User: The target is the ribonuclease P protein component of Buchnera aphidicola.

Target sequence: MNKNYFFSKKLRLLNYVDINKVYKNHSFFRIKAFQMIILSRLSYLEYPRLCINISKKYIKLSCDRNRIKRLVRESFRKLQYDLIKMDYIILFTSNISNISNIILNRNLGNLWNYYVFPNY

Starting antibody Fv, numbered sequentially along each chain: VH: QVQLQQSAAELARPGASVKMSCKASGYTFTKYWIHWVKQRPGQGLEWIGYIAPQFGYTEYNQNFKDKTTLTADKSSSTAYMQLNSLTSEDSAVYYCARPEKGSGLAYWGQGTLVTVSA VL: DIVLTQSPASLAVSLGQRATISCRASESLYRRGREYLNWFQQTPGQPPKLLIYGASNLASGVPARFSGSGSGTDFSLNIHPMEEDDTAMYFCQQTKSRPLTFGGGTKLEIK

Predicted structure:
């Protein structure tokens, strides 16, 4: 079975009701590190879904928000078959726009490791 | 000094259920998953599944999903495995094991022997 | 499922000689610069002990006479020189994909 690693439409957590369920349940599945928070909620789906919430309060330039979104999506799509099949929201608690792509990618990898088979 | 201490051997009759424990110490229990492995006498190793204790999330080898239930108690740092509808094929040693970053299943419990006899 | 085939099933080696155990995978164990192949030693009555991870990396506390090699689908565990304490069962394991699978084992003993 050949797997594709695209960030396909099904991996996008878009439904407001489902997003709200993750926010309301975040206290049990929250991981906080590197000025980022991952909220998660068990779903009954066969694949994980991702919502990226970047506040203009912390990251004011749209180019920086778009860069960070791209890096988050890239890290997620590459792990899609190894992540626990949950709904995920990633939040930012401060301005990380000055962090290089290399460091941000490393930090994202370390953050996702809490959810990645076989939990290395 | 990571340690996984497993419960004592079980003697059971066909059709019964047994529940065994794996108590973790020397690390933050919720940070790592617990894997379970079966070994029948004179046979190889068979992966049963894992539990991610922080989330209560489990995945099973298809061969075991109707046979086993994995649970965890965060307050006691203990993982559990229950075997249902026992048969002689369930007679085995059952191990819990914890992964280590980059090196696979590095930490193993001492095993729990289950013997199923009429 | 990824099938791991070990050979030989049993091996007798004289003290001081080289023991070589093969593990062949039904598909490549390579992903993103890593080989997801481990080796374990098991003596009777004991749990498996990790010897080699990532095909070739020696686990902590394991003597340097153990080494691993190979890539893709073909892997080897080498023991040189063979010592009396090396009498055990040896298993390869893959962690690339679910379910985790083990080879059938190789019994190693002194000739």
């Amino acid at each position: 079975m050949n797997k594709n690693y695209f960030f396909s439409k099904k991996l996008r957590l878009l439904n407001y009701v489902d997003i709200n369920k993750v926010y309301k349940n975040h206290s049990f599945f929250r991981i906080k590190a590197f000025q980022m928070i991952i909220l998660s909620r068990l779903s009954y789906l066969e694949y994980p879904r991702l919502c990226i919430n970047i506040s203009k309060k912390y990251i004011k330039l749209s180019c920086d928000r778009n860069r960070i979104k791209r890096l988050v999506r890239e890290s997620f799509r590459k792990l899609q078959y190894d992540l626990i099949k949950m709904d995920y929201i990633i939040l930012f608690t401060s301005n990380i726009s000055n962090i290089s792509n290399i460091i941000l990618n490393r930090n994202l990898g370390n953050l996702w490791n809490y959810y990645v088979f076989p939990n290395y | 000094q990571v340690q996984l201490q497993q419960s004592a051997a079980e003697l059971a009759r066909p059709g019964a259920s047994v529940k065994m424990s794996c108590k973790a110490s020397g690390y933050t229990f919720t940070k790592y998953w617990i894997h379970w492995v079966k070994q029948r006498p004179g046979q190889g190793l068979e992966w049963i599944g894992y539990i991610a204790p922080q989330f209560g999330y489990t995945e099973y080898n298809q061969n075991f999903k109707d046979k086993t239930t994995l649970t965890a108690d965060k307050s006691s740092s203990t993982a559990y495995m229950q075997l249902n509808s026992l048969t002689s094929e369930d007679s085995a040693v059952y191990y819990c094991a914890r992964p280590e970053k980059g090196s696979g299943l590095a930490y193993w419990g001492q095993g729990t022997l289950v013997t199923v006899s009429a | 499922d990824i099938v791991l085939t070990q050979s030989p099933a049993s091996l007798a080696v004289s003290l001081g000689q080289r023991a070589t155990i093969s593990c062949r995978a039904s598909e490549s164990l390579y992903r993103r610069g890593r080989e997801y192949l481990n080796w374990f030693q098991q003596t009777p009555g004991q749990p498996p002990k990790l010897l080699i991870y990532g095909a070739s990396n020696l686990a902590s506390g394991v003597p340097a006479r153990f080494s691993g090699s190979g890539s893709g689908t073909d892997f080897s565990l080498n023991i040189h020189p063979m010592e009396e304490d090396d009498t055990a069962m040896y298993f390869c394991q893959q962690t690339k994909s679910r379910p985790l699978t083990f080879g059938g084992g190789t019994k190693l003993e002194i000739k």

Reply: All structures and outcomes here come from computation, with nothing measured experimentally.

User: What does heavy Phe55Tyr + heavy Tyr57Trp + light Leu100Phe do?

Reply: It is predicted to be strongly deleterious. In CDR-H2, Phe55 originally nestles among target Phe29, Ile84, Met86 and Tyr115, and Tyr57 rests on target Leu42 and Ile84. Leu100 in CDR-L3 meets target Phe117. All three grow, so crowding is plausible, but no reliable binding arrangement emerges to show it.

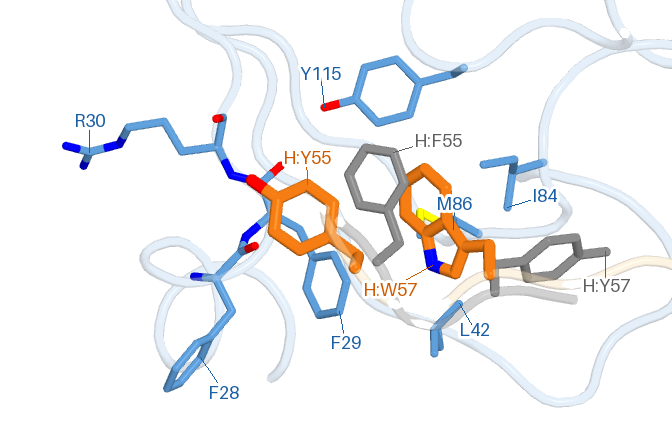
Heavy Phe55Tyr + Tyr57Trp overlaid on the earlier pose near target Phe29, Leu42 and Ile84, with old side chains gray, new ones orange and the target blue. Only one of the repeated predictions is pictured each time, with dashes for its possible hydrogen bonds; the discussion ignores those that don't recur across predictions.

User: And heavy Trp33Tyr + His35Lys + Tyr57His?

Reply: Severe damage is predicted. In CDR-H1 of the baseline, the best design so far, Trp33 covers target Ile84 and Tyr115 through Asn119, while His35 hydrogen-bonds to the target's Pro118 backbone. Smaller rings at 33 and 57 and a new charge may suit this nonpolar surface poorly, though the mutant's placement is too uncertain to tell.

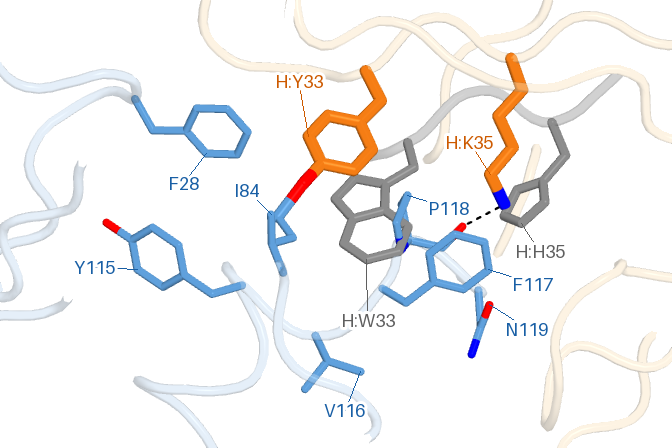
Heavy Trp33Tyr + His35Lys with target Ile84, Tyr115, Phe117 and Pro118.

User: What about heavy Ser103Gly alone?

Reply: This change is predicted to be neutral, so the baseline stays. The CDR-H3 serine only grazes target Tyr120, and glycine makes no lasting contact. Heavy His35 loses its bond to target Pro118 and framework Trp47 leaves target Phe117, suggesting both contacts are dispensable.

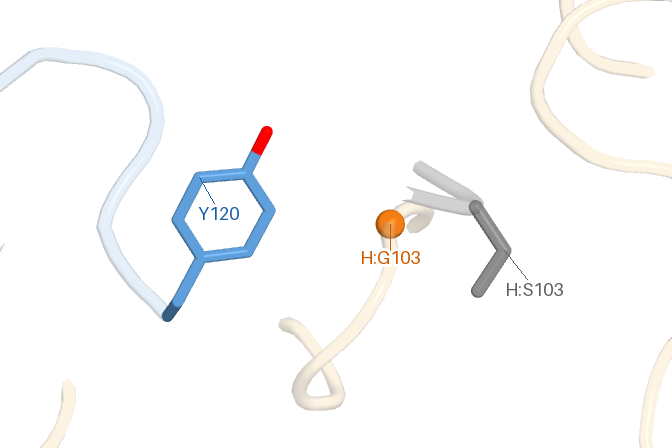
Heavy Ser103Gly with target Tyr120.

User: How does heavy Lys101Thr + light Arg31Leu fare?

Reply: The pair is predicted to be highly damaging. Lys101 in CDR-H3 lies against target Tyr120, and Arg31 in CDR-L1 forms a salt bridge with target Asp82. Threonine has less reach and leucine cannot pair with an acid, but without a dependable model of the complex either could be responsible.

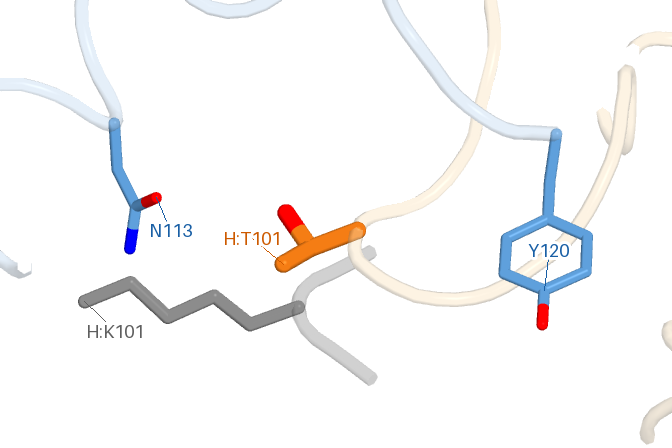
Heavy Lys101Thr with target Asn113 and Tyr120.

User: What happens with heavy Thr30Phe + Glu100Gly?

Reply: This is predicted to be beneficial and becomes the baseline. Position 30 in CDR-H1 has no stable contact either way, and position 100 in CDR-H3 still just brushes target Tyr120, so direct contacts don't explain the gain.

Elsewhere, heavy Gln54, Tyr57 and Ser103 gain packing on target Phe29, Lys85 and Pro118, respectively. Heavy Trp33 loses contact with Pro118, and the His35 bond and Trp47 contact disappear. The loops may be settling differently.

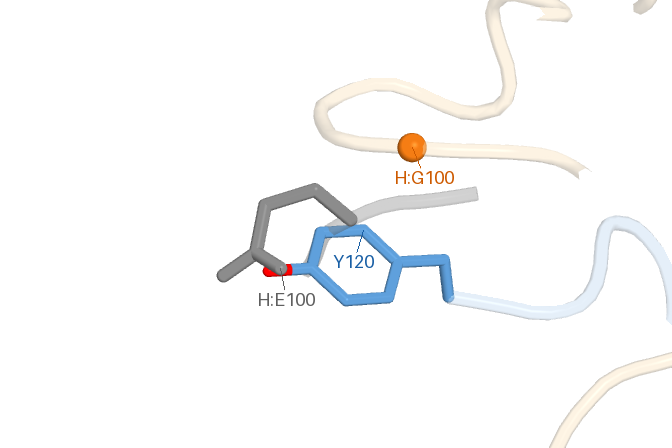
Heavy Glu100Gly with target Tyr120.

User: And heavy Tyr50Trp + heavy Tyr57Val + light Arg98Gly?

Reply: The prediction is strongly deleterious. Trp50 in CDR-H2 keeps the contact with target Phe117. Val57 still meets target Leu42 and Ile84 but loses tyrosine's packing and backbone hydrogen bond at Lys85, whose salt bridge with heavy Glu59 also goes. In CDR-L3, Gly98 forfeits arginine's bond to the target's Tyr81 backbone and scarcely reaches Phe117. The shortened side chains are the likeliest causes.

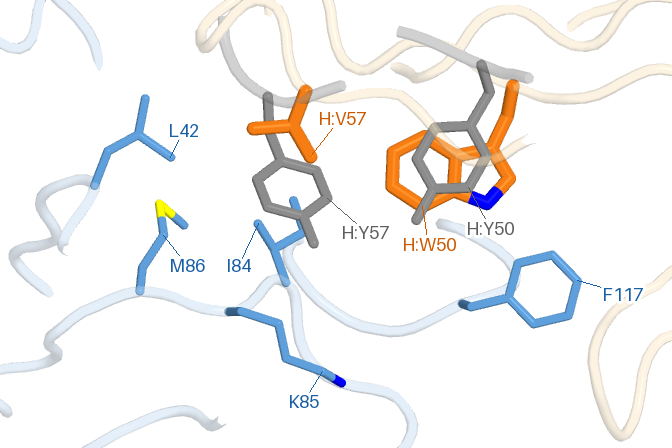
Heavy Tyr57Val + Tyr50Trp with target Leu42, Ile84, Lys85 and Phe117.

User: What does light Thr95Glu do?

Reply: It is predicted to be advantageous and is carried forward. The CDR-L3 threonine only skims target Phe117 and Pro118, whereas the longer glutamate packs against target Tyr120 and hydrogen-bonds to it. That added grip apparently outweighs the loss of heavy Gln54's packing on target Phe29 and heavy Ser103's on Pro118.

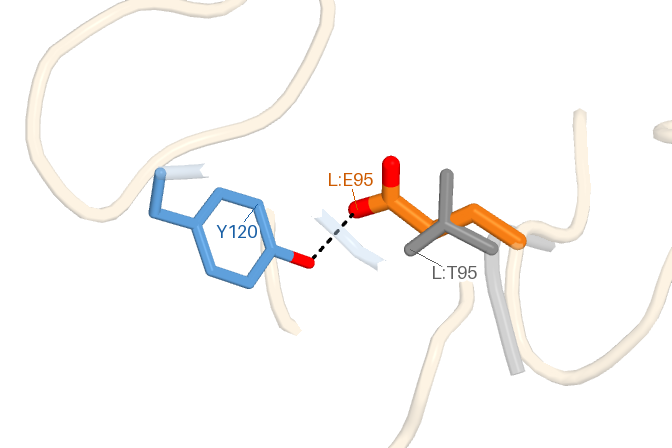
Light Thr95Glu with target Tyr120.

User: And heavy Trp33Ser?

Reply: On its own, this change is predicted to be severely damaging. Tryptophan spans target Ile84, Tyr115, Val116, Phe117 and Asn119, while serine instead touches Tyr120 and bonds to its backbone. The antibody shifts, heavy Tyr57 loses its bond to target Lys85, light Arg34 releases Tyr120, and light Arg98 nears the like-charged Lys85. The broad ring seems to anchor the whole arrangement.

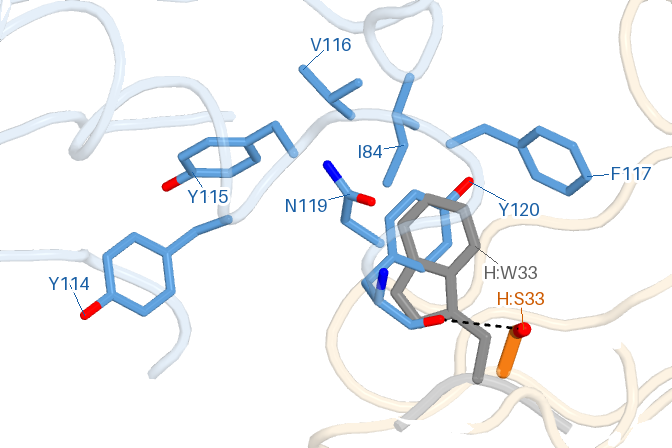
Heavy Trp33Ser with target Ile84, Tyr115, Phe117 and Tyr120.

User: What about heavy Phe55Arg + Gly100Leu?

Reply: This mutant is predicted to be highly deleterious. Arginine brings charge to the position flanked by target Phe29, Ile84, Met86 and Tyr115, and leucine adds bulk where glycine skirts target Tyr120. Either might disturb the fit, but no trustworthy pose is available to check.

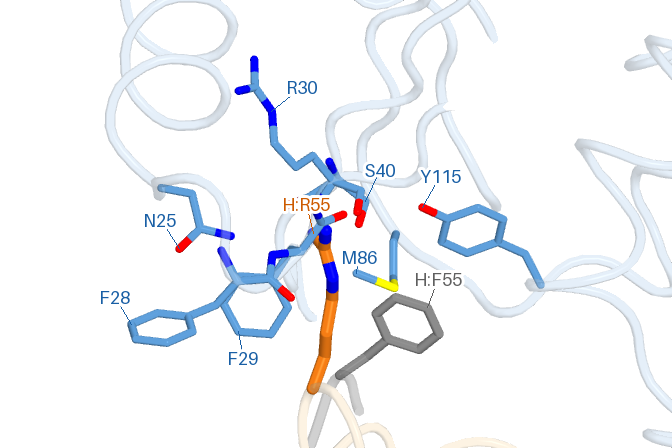
Heavy Phe55Arg overlaid on the earlier pose near target Phe29, Met86 and Tyr115.

User: How about heavy Gly102Tyr + light Tyr36Gly + light Arg98Lys?

Reply: It is predicted to be deleterious. Position 102 in CDR-H3 stays at the fringe of target Tyr120, which loses heavy Tyr32. Removing the Tyr36 ring in CDR-L1 ends its packing on target Pro118. Lys98 keeps target Phe117 but loses the Tyr81 backbone bond, so charge alone may not substitute for arginine's guanidinium group.

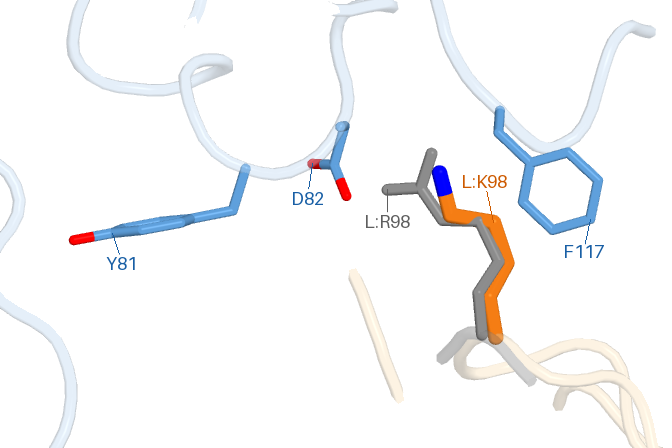
Light Arg98Lys with target Tyr81, Asp82 and Phe117.

User: And heavy Tyr32Arg + light Arg31Glu + light Arg98Met?

Reply: The predicted effect is strongly damaging. Heavy Arg32 in CDR-H1 trades packing on target Tyr120 for backbone bonds to Asn119 and Tyr120. Light Glu31 bonds to target Tyr5 but gives up the salt bridge to Asp82, now a like charge. Met98 retains target Phe117 without the Tyr81 bond. The new bonds apparently cannot offset these losses.

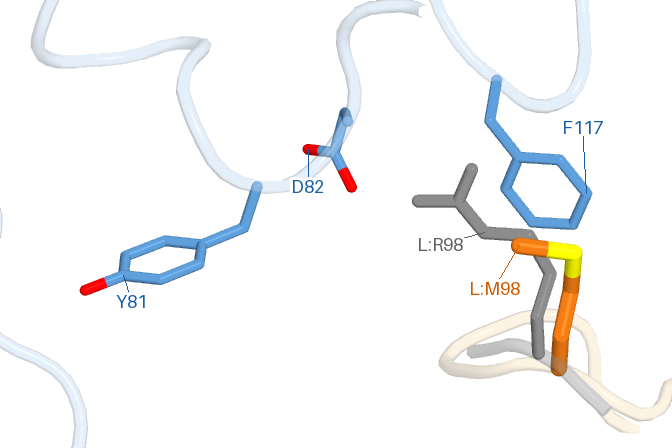
Light Arg98Met with target Tyr81, Asp82 and Phe117.

User: What of heavy Lys31Leu + heavy Gln54Arg + light Arg31Lys?

Reply: Together they are predicted to be beneficial, giving a new baseline. Heavy 31 in CDR-H1 remains marginal, near target Asn119. In CDR-H2, Arg54 lies against target Phe29, Ile31 and Tyr114, where glutamine made only glancing contact; arginine's long chain and flat tip suit aromatic neighbors. Light Lys31 keeps the salt bridge to target Asp82 and adds packing there.

Light Arg32 and Glu95 also gain target Leu79 and Pro118, respectively, while heavy Trp33 loses Val116 and a hydrogen bond to Asn119. No single change can take the credit.

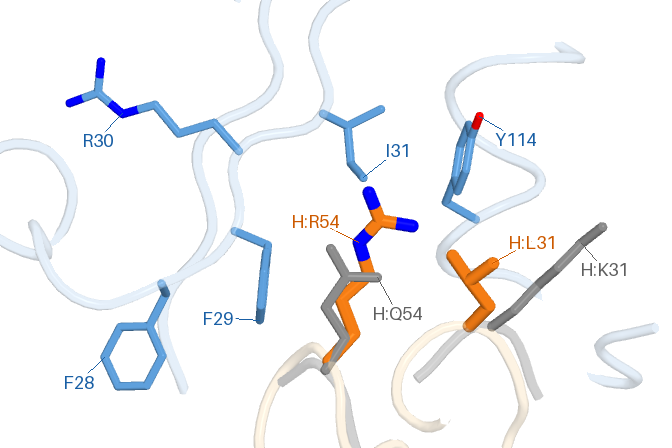
Heavy Gln54Arg + Lys31Leu with target Phe29, Ile31 and Tyr114.

User: And heavy Tyr57Trp + Ser103Ile?

Reply: These are predicted to be severely deleterious. Tyr57 fits against target Leu42, Ile84 and Lys85, bonding to the last one's backbone, and Ser103 hardly meets target Tyr120. The larger replacements may not fit, though the mutant cannot be placed with confidence.

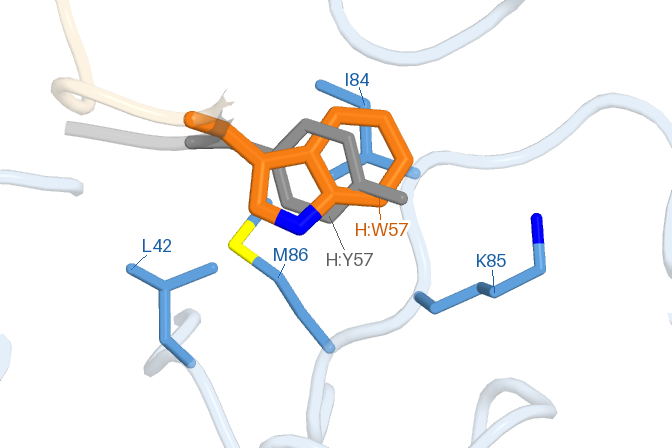
Heavy Tyr57Trp with target Leu42, Ile84, Lys85 and Met86.

User: What about heavy Gly102Arg + light Arg32Ser + light Leu100Ile?

Reply: The combination is predicted to be tolerated, without displacing the baseline. Arg102 stays peripheral to target Tyr120, and Ile100 preserves the Phe117 contact. Ser32 in CDR-L1 drops arginine's packing on target Leu79 and salt bridge with Asp82. Light Lys31 packs less on Asp82 but keeps its own bridge, which may suffice.

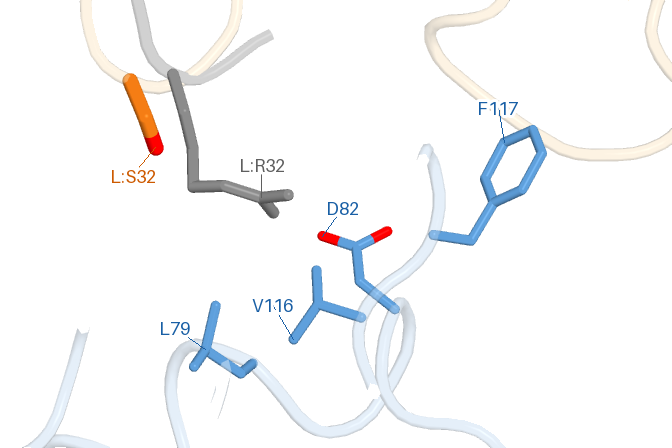
Light Arg32Ser with target Leu79 and Asp82.

User: And heavy Phe55Trp + Tyr57Arg?

Reply: Major damage is predicted, with no credible complex to inspect. Tryptophan may overfill phenylalanine's place among target Ile84, Met86 and Tyr115, while arginine replaces the ring beside target Leu42 and Ile84 and could repel Lys85.

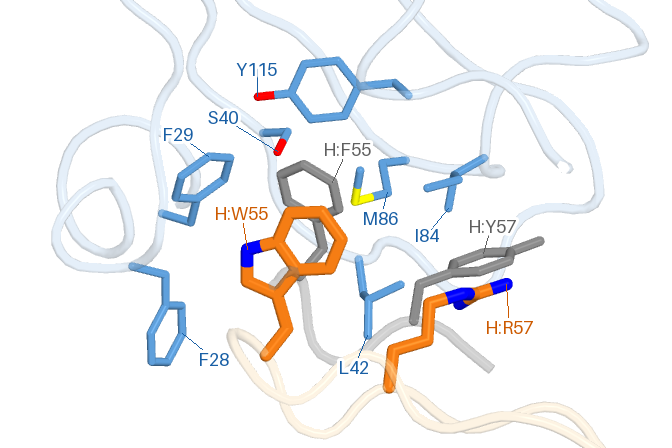
Heavy Phe55Trp + Tyr57Arg with target Leu42, Ile84, Met86 and Tyr115.

User: Which design comes out best, and what does this target want?

Reply: The best carries heavy Thr30Phe + Lys31Leu + Gln54Arg + Glu100Gly and light Arg31Lys + Thr95Glu. It is predicted to be greatly advantageous over the start, with a confidently modelled interface.

Final sequence: VH: QVQLQQSAAELARPGASVKMSCKASGYTFFLYWIHWVKQRPGQGLEWIGYIAPRFGYTEYNQNFKDKTTLTADKSSSTAYMQLNSLTSEDSAVYYCARPGKGSGLAYWGQGTLVTVSA VL: DIVLTQSPASLAVSLGQRATISCRASESLYKRGREYLNWFQQTPGQPPKLLIYGASNLASGVPARFSGSGSGTDFSLNIHPMEEDDTAMYFCQQEKSRPLTFGGGTKLEIK

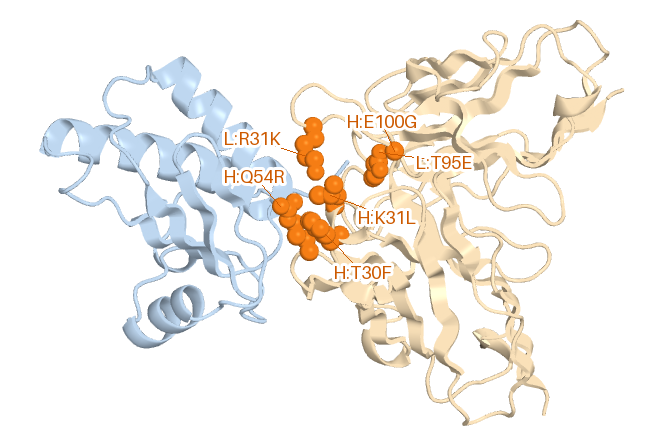
The final complex, with the target pale blue, the antibody pale orange and changed side chains as orange spheres.

The predictions favor an aromatic core of heavy Trp33, Phe55 and Tyr57 over target Leu42, Ile84, Met86 and Tyr115, with heavy Trp33 and Tyr50 and an aliphatic residue at light 100 against Phe117. Around it, they favor light Glu95 at target Tyr120, light Tyr36 at Pro118, light Arg98 at the Tyr81 backbone, a positive light 31 at Asp82, heavy Glu59 at Lys85, and heavy Arg54 along Phe29, Ile31 and Tyr114.

They argue against shrinking heavy Trp33, replacing heavy Phe55, heavy Tyr57 or light Arg98, and removing the positive charge at light 31. Of these warnings, only the first rests on a change tested alone.